Mutating a nanobody against a Streptomycetaceae iron-sulfur subunit

The target is the ubiquinol-cytochrome c reductase iron-sulfur subunit from Streptomycetaceae, possibly just one domain of it.

Target sequence: MAAPGSGDPVYLQQPEEGRYTALSGVCTHSGCTVNPPEDGRFVCPCHNSCFDAATGAVLQGPATKALARFGITRTGDQLHLGTETA

Starting nanobody (numbered sequentially along the chain): QVQLVESGGGLVQAGGSLRLSCAASGSISKIYQMGWYRQAPGKQRELVAAITSGGTLIYADSVKGRFTLSRDNAKNTVYLQMNSLKPEDTAVYYCNVWSLRPYWGQGTQVTVSS

A model of the two together, with the target as the first chain:
């Protein structure tokens, strides 16, 4: 059986009521998957890079690039994932 | 710690339907997100559908209007109803549960013939 690799999980965040962001969980340093957010931050378990959970911005290296960000469109109560925007 | 049991894949003719299920069991702490990803040969794995702990649903545009994700909270189980299947939906479908870390199922093959 093929196991999935460290893949490209996409994490939906709602930093404010009615505002959603979709961020890649793939750390931009080495490709490990970041842990669930704590205190507004994603922490990569491999080398402890940290990213802002609302924006994906780097808060702590060794990563130097923000998490990938995806567009979102909303139809009623459903969200639809678009293409990468950053 | 967490075991994911996927089922429901198989071979189906274009236009047909399949229903995938994924039951999470084991030492389950807070679940932040559950959903399905798929990977066709030679392509990157892509999100199909996910539901957050708060009940918010997100779908890939490619499955809009055809796939429906639902959750049975009592069983920690998500279901993916796939209607109007197309050959391009052929892929290995992986369950994903994001708890203390991401957990992935072994994958279930969905093959849609023309």
């Amino acid at each position: 059986m093929a196991a999935p690799g460290s893949g490209d999980p996409v994490y939906l965040q709602q930093p404010e009521e009615g505002r959603y962001t979709a961020l890649s969980g793939v750390c931009t340093h080495s490709g490990c998957t970041v842990n669930p957010p704590e205190d507004g931050r994603f922490v990569c378990p491999c080398h402890n890079s940290c990213f802002d959970a609302a924006t994906g911005a780097v808060l702590q290296g060794p990563a130097t690039k923000a998490l990938a960000r995806f567009g979102i469109t909303r139809t009623g109560d459903q969200l639809h994932l678009g293409t990468e925007t950053a | 710690q967490v075991q994911l049991v996927e089922s429901g894949g198989g071979l189906v003719q274009a236009g047909g339907s399949l229903r995938l299920s994924c039951a999470a069991s084991g030492s389950i702490s807070k679940i932040y997100q559950m959903g399905w990803y798929r990977q066709a040969p030679g392509k990157q794995r892509e999100l199909v559908a996910a539901i957050t702990s708060g009940g918010t649903l997100i779908y890939a545009d490619s499955v809009k209007g055809r796939f429906t994700l639902s959750r049975d909270n009592a069983k920690n189980t998500v279901y993916l109803q796939m209607n109007s299947l197309k050959p391009e939906d052929t892929a290995v479908y992986y369950c994903n549960v994001w708890s203390l870390r991401p957990y992935w199922g072994q994958g279930t093959q969905v093959t849609v013939s023309s």

The structures and binding effects here are all estimates from structure prediction, and none has been measured.

The first mutant changes the nanobody's tryptophan 98 to glycine, in CDR3, and computed binding goes down. Neither this mutant nor the starting design settles into a reliable position on the target, so no particular contact can be blamed. Glycine removes the side chain and makes a loop more flexible, either of which could hurt. The starting design remains the parent sequence, on which the next mutant is built.

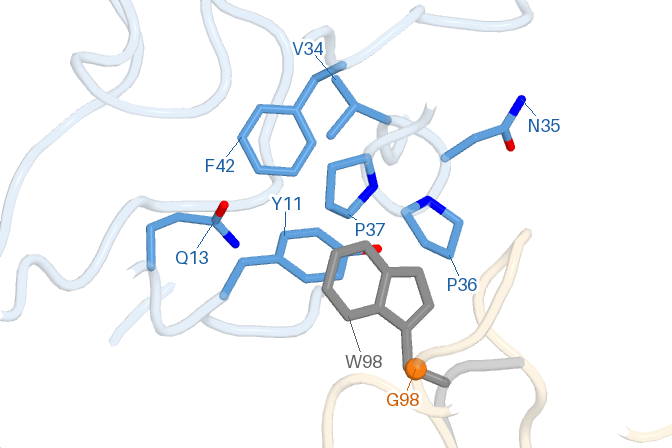
Tryptophan 98 to glycine near the target's Tyr11, Asn35, Pro36, Pro37 and Phe42, with the old side chain gray, the new one orange and target residues blue. Each close-up shows one of several predicted models, with close polar atoms joined by dashes; the text counts only contacts that most of the models share.

Changing threonine 56 to valine in CDR2, together with leucine 100 to glutamine in CDR3, has a positive predicted effect. The complex now has a well-defined arrangement. Val56 rests against the target's Leu12, Tyr20 and Leu79, while Gln100 only grazes the target's Pro36. Valine is shaped like threonine but has a methyl in place of the hydroxyl, which should suit such a greasy patch. That makes it the more obvious explanation, although neither mutation is tested alone. Both go into the new parent sequence.

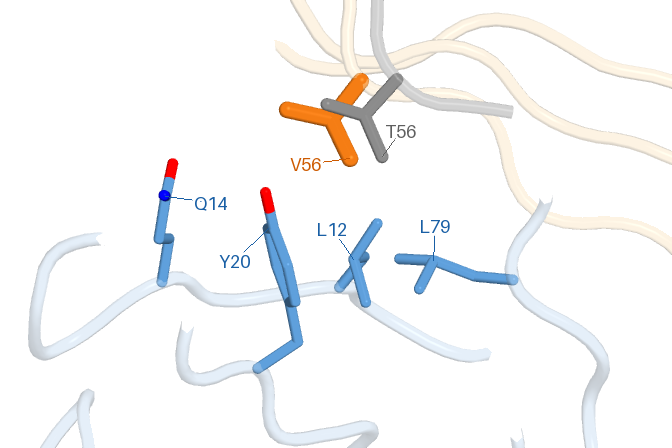
Threonine 56 to valine, with the target's Leu12, Gln14, Tyr20 and Leu79.

With serine 99 changed to alanine in CDR3, computed binding stays about the same. Either residue just brushes the target's Pro36, so the serine hydroxyl seems to contribute little. Elsewhere, the nanobody's Lys64 picks up a contact with the target's Thr75, to no evident benefit. The parent sequence keeps its serine.

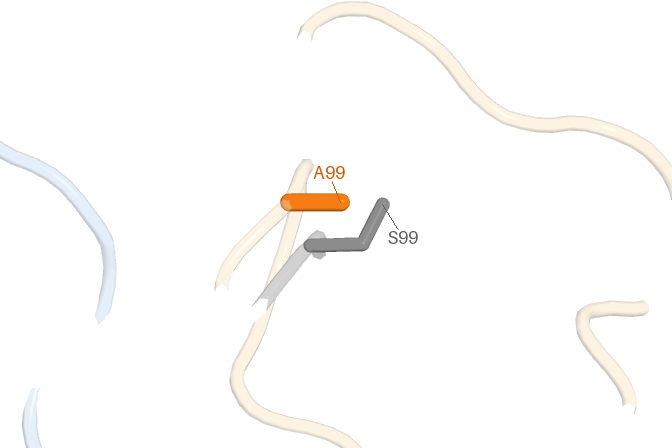
Serine 99 to alanine, with no target residue close enough to be drawn.

The mutant with glutamine 33 changed to alanine, in CDR1, is predicted to bind much worse. In the parent sequence, Gln33 hydrogen-bonds to the backbone of the target's Val10 and Leu12 and leans against Tyr11 between them. A glutamine amide can both donate and accept hydrogen bonds, which makes it a good partner for the exposed backbone of a strand. Alanine can do neither with its side chain, and the complex loses its defined arrangement. Gln33 looks like an anchor, and it stays.

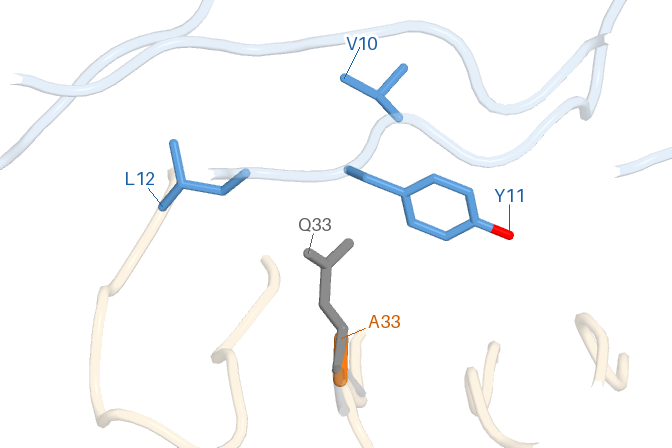
Glutamine 33 to alanine, overlaid on the parent's pose, with the target's Val10, Tyr11 and Leu12.

Isoleucine 58 to proline, in CDR2, sends computed binding sharply down. Ile58 nestles among the target's Leu12, Leu79, His80 and Leu81, whereas the proline mutant cannot be placed with any certainty. Proline offers less reach into this mostly hydrophobic patch and restricts the backbone. That could be especially costly here, because the nanobody's neighbouring residues 57 and 59 pair their backbone with a target strand. The mutation is dropped.

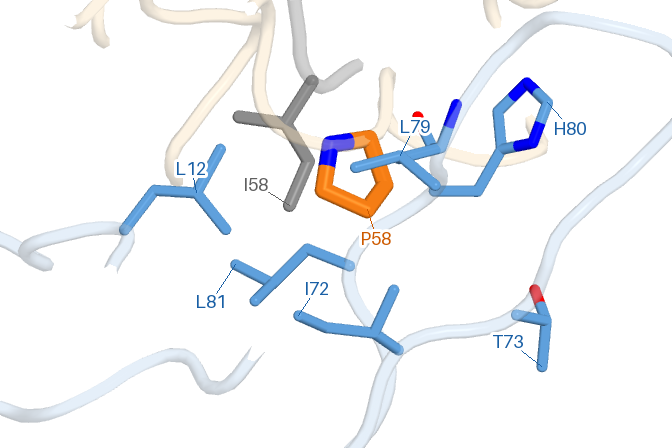
Isoleucine 58 to proline, overlaid on the parent's pose, with target residues including Leu12, Leu79, His80 and Leu81.

For serine 99 to asparagine, the predicted effect is negative. Serine has only a glancing contact with the target's Pro36, yet the mutant no longer docks convincingly. The contacts do not explain this. Since alanine is tolerated, the larger side chain may be crowding the site or changing the shape of CDR3. The parent sequence is unchanged.

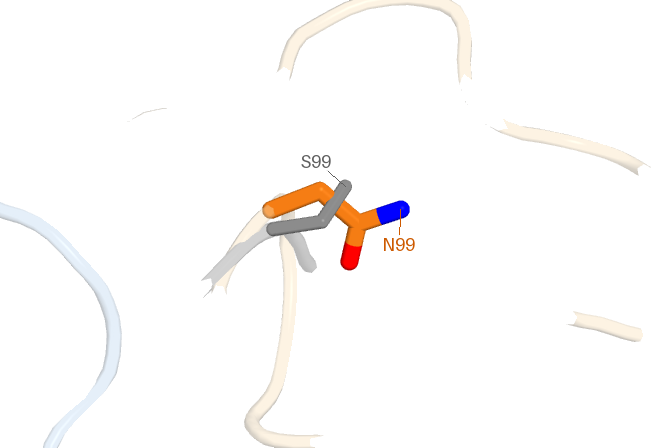
Serine 99 to asparagine, with no target residue near enough to show.

When proline 102 becomes arginine in CDR3, the nanobody is predicted to bind far worse. Pro102 lies against the target's Thr33, and with arginine there is no trustworthy complex to inspect. A long, charged side chain may be a poor match for a spot occupied by a compact nonpolar one. Losing the proline's rigidity could also contribute, and this mutant cannot separate the two. It is discarded.

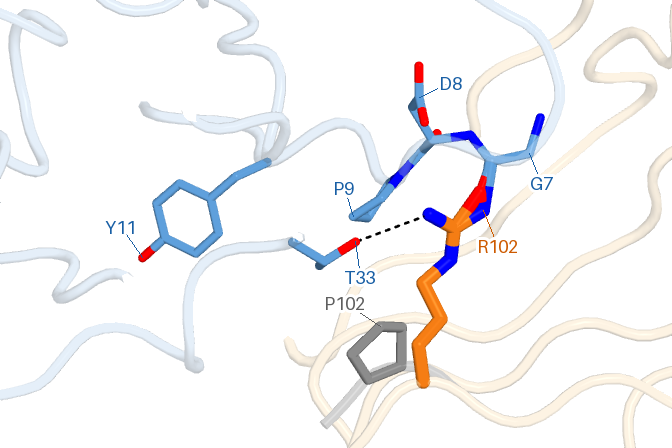
Proline 102 to arginine, with the target's Gly7, Asp8, Pro9, Tyr11 and Thr33.

Tyrosine 32 to histidine, in CDR1, leaves computed binding essentially level. Both rings sit against the target's Pro36, so the smaller one appears able to do the same job. In the framework, the nanobody's Arg45 trades its packing against the target's Gly7 for a contact and salt bridge with Asp8. With no net advantage, Tyr32 is retained.

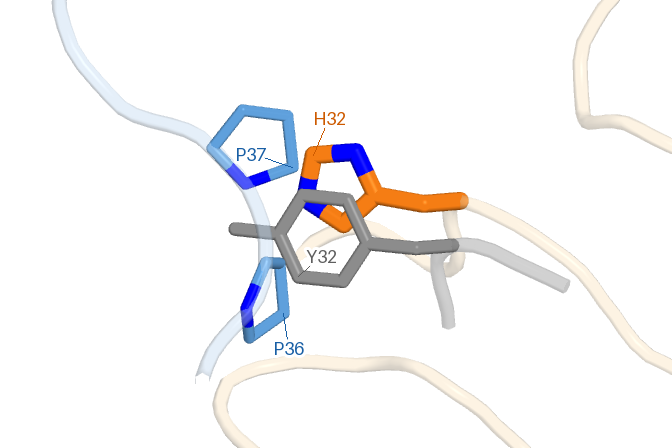
Tyrosine 32 to histidine beside the target's Pro36 and Pro37.

The next mutant combines tyrosine 32 to phenylalanine with glutamine 33 to valine, and the predicted effect is strongly negative. The model can no longer position the nanobody reliably. Phenylalanine retains a ring that could meet the target's Pro36, but valine cannot reproduce the glutamine's hydrogen bonds to the target's Val10 and Leu12. Given the alanine result at position 33, valine is the likelier cause, though the pair is only tested together. Neither is kept.

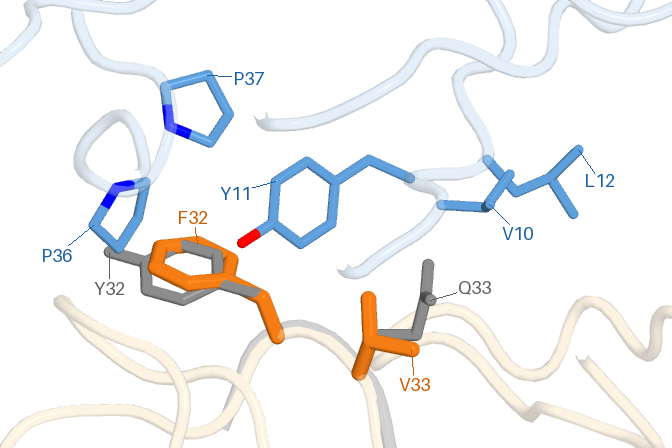
Tyrosine 32 to phenylalanine and glutamine 33 to valine, overlaid on the parent's pose, with the target's Val10, Tyr11, Leu12, Pro36 and Pro37.

Swapping isoleucine 58 to leucine makes computed binding go up. Leucine meets the same target residues as before: Leu12, Leu79, His80 and Leu81. It is equally hydrophobic but branches one carbon farther from the backbone, so it may simply fit the patch more comfortably. Other parts of the nanobody adjust too. Tyr32 reaches the target's Pro37, Tyr37 meets Asp8, and Arg45 gives up its packing against Gly7 and forms a salt bridge with Asp8. Leu58 joins the parent sequence.

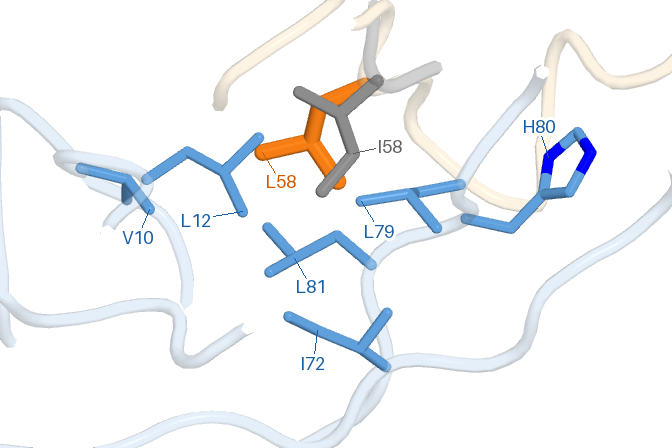
Isoleucine 58 to leucine among the target's Val10, Leu12, Ile72, Leu79, His80 and Leu81.

A mutant carrying tyrosine 32 to leucine and, in CDR3, asparagine 96 to leucine is predicted to bind worse. Tyr32 covers the target's Pro36 and Pro37, while Leu32 keeps Pro36 and exchanges Pro37 for Tyr11. Leu96 makes fuller contact with the target's Pro9 than the asparagine does. Meanwhile the nanobody's Trp98 gains Pro9 and loses Pro37, and Gln33 slips off Tyr11. The extra hydrophobic contact at Pro9 apparently fails to make up for the rearrangement, but the loss cannot be assigned to either mutation. Both are left behind.

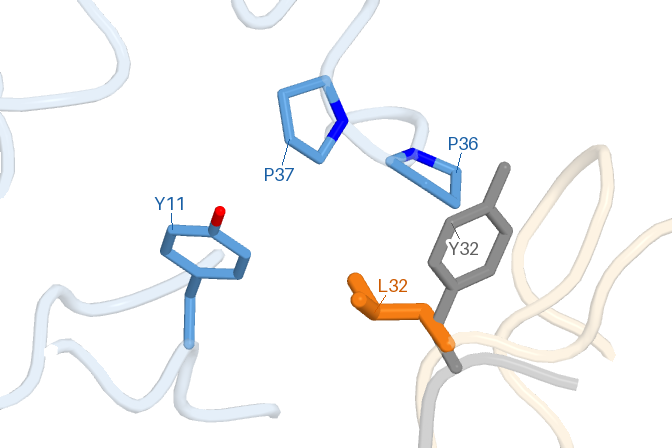
Tyrosine 32 to leucine, with the target's Tyr11, Pro36 and Pro37.

Computed binding goes down on changing tyrosine 59 to asparagine in CDR2. Tyr59 lies against the target's Gln78 and His80, and its backbone hydrogen-bonds to that of Leu79 and Leu81. Asparagine preserves the backbone pairing and the His80 contact, and hydrogen-bonds to Gln78. The nanobody's Leu57 also comes against Gln78, while Tyr32 loses the target's Pro37. A plausible reading is that a broad ring covering the strand is worth more than an exposed hydrogen bond, which has to compete with water. Tyr59 stays.

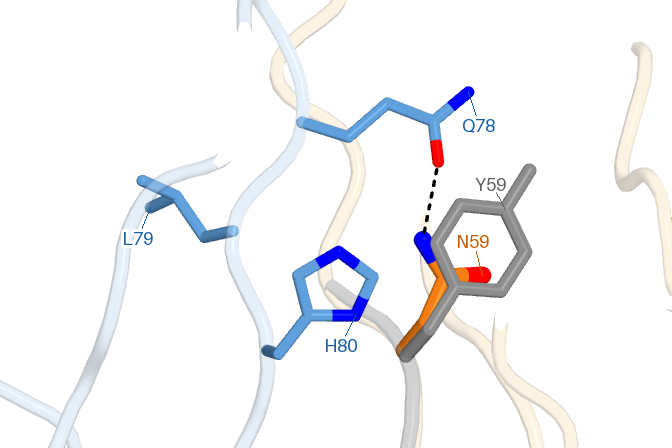
Tyrosine 59 to asparagine along the target's Gln78, Leu79 and His80.

Leucine 57 to tyrosine, also in CDR2, has a negative predicted effect. With either residue, the contact is a backbone hydrogen bond to the target's Leu79, so the bigger ring gains no new partner. The nanobody's Tyr32 again loses the target's Pro37, which might reflect a small shift in docking, but the local contacts give no clear reason for the drop. The parent sequence keeps Leu57.

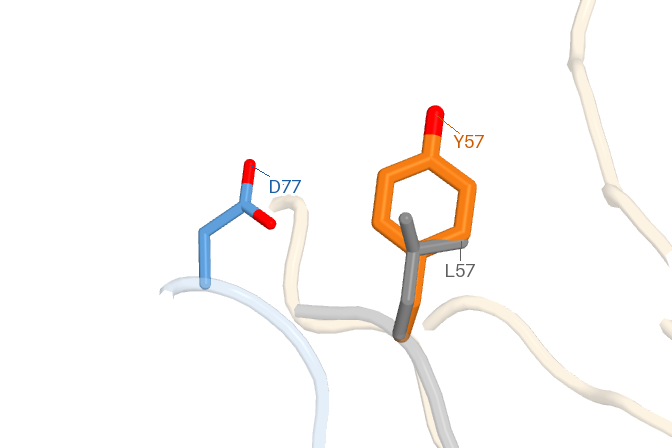
Leucine 57 to tyrosine near the target's Asp77.

Pairing asparagine 96 to lysine with serine 99 to alanine lowers computed binding a great deal. The original residues only skim the target, Asn96 at Pro9 and Ser99 at Pro36, but the mutant has no dependable docked structure. Alanine 99 was neutral in an earlier parent sequence, so suspicion falls on the lysine, which would bring a charge close to the nonpolar Pro9. Lysine is not tested alone, so this remains an inference. Neither mutation is carried forward.

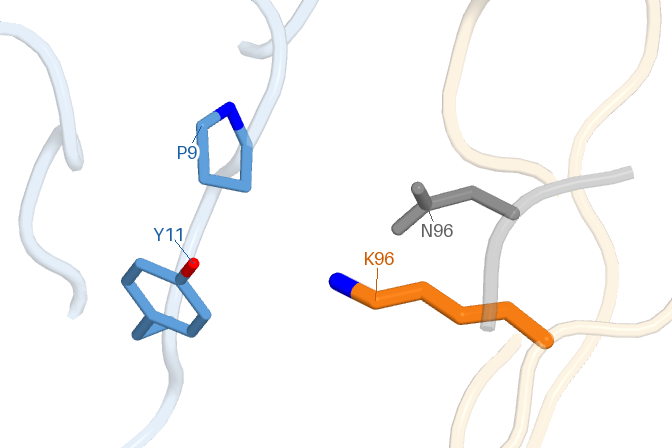
Asparagine 96 to lysine, with the target's Pro9 and Tyr11.

With serine 99 changed to arginine, the nanobody is predicted to bind much worse. Arginine makes no more than the same faint contact with the target's Pro36, but its surroundings change. The nanobody's Trp98 leaves the target's Asn35 and picks up Pro9 and Thr33, Gln33 loses Tyr11, and Arg45 loses its salt bridge to Asp8. Taken with alanine and asparagine, this suggests that position 99 needs to be small, perhaps to let the loop sit properly. Serine remains.

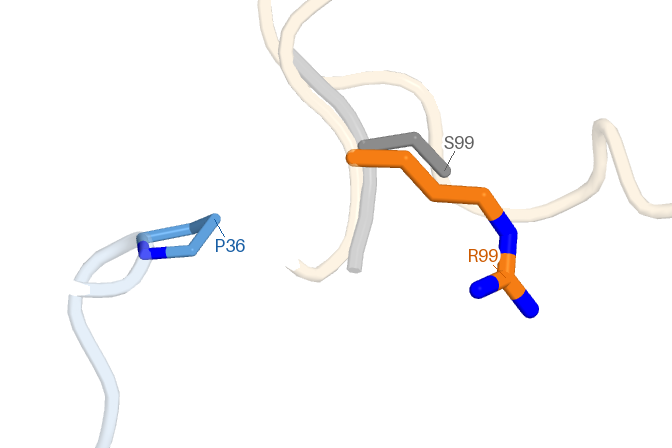
Serine 99 to arginine next to the target's Pro36.

Proline 102 to isoleucine makes no real difference to computed binding. Isoleucine keeps the contact with the target's Thr33 and extends to Pro9 and Tyr11. Against that, the nanobody's Gln33 loses Tyr11, and both Tyr37 and the Arg45 salt bridge let go of Asp8, so gains and losses may cancel. Proline itself is evidently not essential, which points to charge or length as the trouble with arginine here. The parent sequence keeps Pro102.

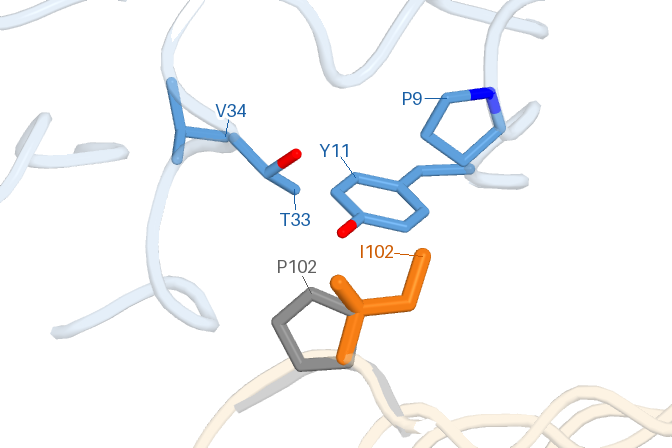
Proline 102 to isoleucine, with the target's Pro9, Tyr11, Thr33 and Val34.

Changing tryptophan 98 to leucine makes computed binding go up substantially. Trp98 spreads across the target's Tyr11, Asn35, Pro36, Pro37 and Phe42, while Leu98 sits only against Pro9 and Tyr11. The nanobody's Tyr32 now hydrogen-bonds to the backbone of the target's Pro37, and Tyr37 settles against Ser6 and Gly7. This outweighs whatever is lost as Gln33 leaves Tyr11, Pro102 leaves Thr33 and the Arg45 salt bridge breaks. The bulky tryptophan may have been keeping its neighbours from seating well. Since glycine was unfavorable in the starting design, the position seems to suit a medium-sized hydrophobic side chain. Leu98 is kept.

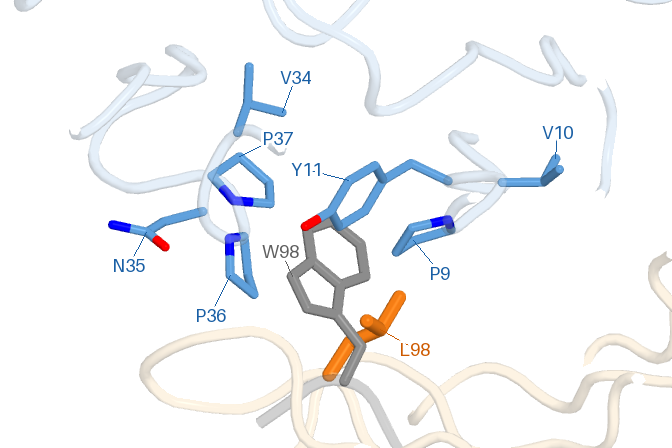
Tryptophan 98 to leucine, with target residues including Pro9, Tyr11, Asn35, Pro36 and Pro37.

That mutant is the best design overall. It carries threonine 56 to valine, isoleucine 58 to leucine, tryptophan 98 to leucine and leucine 100 to glutamine. It is predicted to bind far better than the starting nanobody, with a confidently modelled interface.

Final sequence: QVQLVESGGGLVQAGGSLRLSCAASGSISKIYQMGWYRQAPGKQRELVAAITSGGVLLYADSVKGRFTLSRDNAKNTVYLQMNSLKPEDTAVYYCNVLSQRPYWGQGTQVTVSS

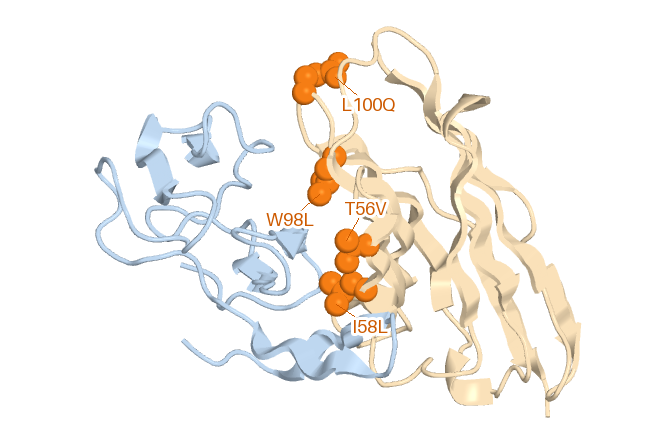
The whole final complex, with the target pale blue, the nanobody pale orange and the side chains that differ from the start as orange spheres.

For this target, the predictions favor a binder that pairs with exposed backbone and fits hydrophobic side chains alongside it. In CDR2, residues 57 and 59 pair with the target's Leu79 and Leu81, while Val56 and Leu58, helped by Thr52, cover the patch around the target's Leu12 and Leu79. Leucine is preferred at 57 and 58, and tyrosine at 59 to lie over the target's Gln78 and His80. In CDR1, the predictions favor glutamine at 33 for the backbone of the target's Val10 and Leu12, and a ring at 32 against Pro36, with tyrosine also bonding to the Pro37 backbone in the final design.

Around the target's Pro9 and Tyr11, they favor leucine at 98 and a nonpolar residue at 102, with framework Trp104 also against Pro9. Framework Tyr37, Arg45 and Leu47 hold the target's Ser6, Gly7 and Val10, largely through hydrogen bonds involving backbone, and the salt bridge to Asp8 appears dispensable. The predictions argue against proline at 58, losing the amide at 33, anything larger than serine at 99, and long positive side chains at 102 and probably 96. They also argue against choosing a residue for how much of the target it touches, since leucine at 98 reaches less than tryptophan and is predicted to bind much better.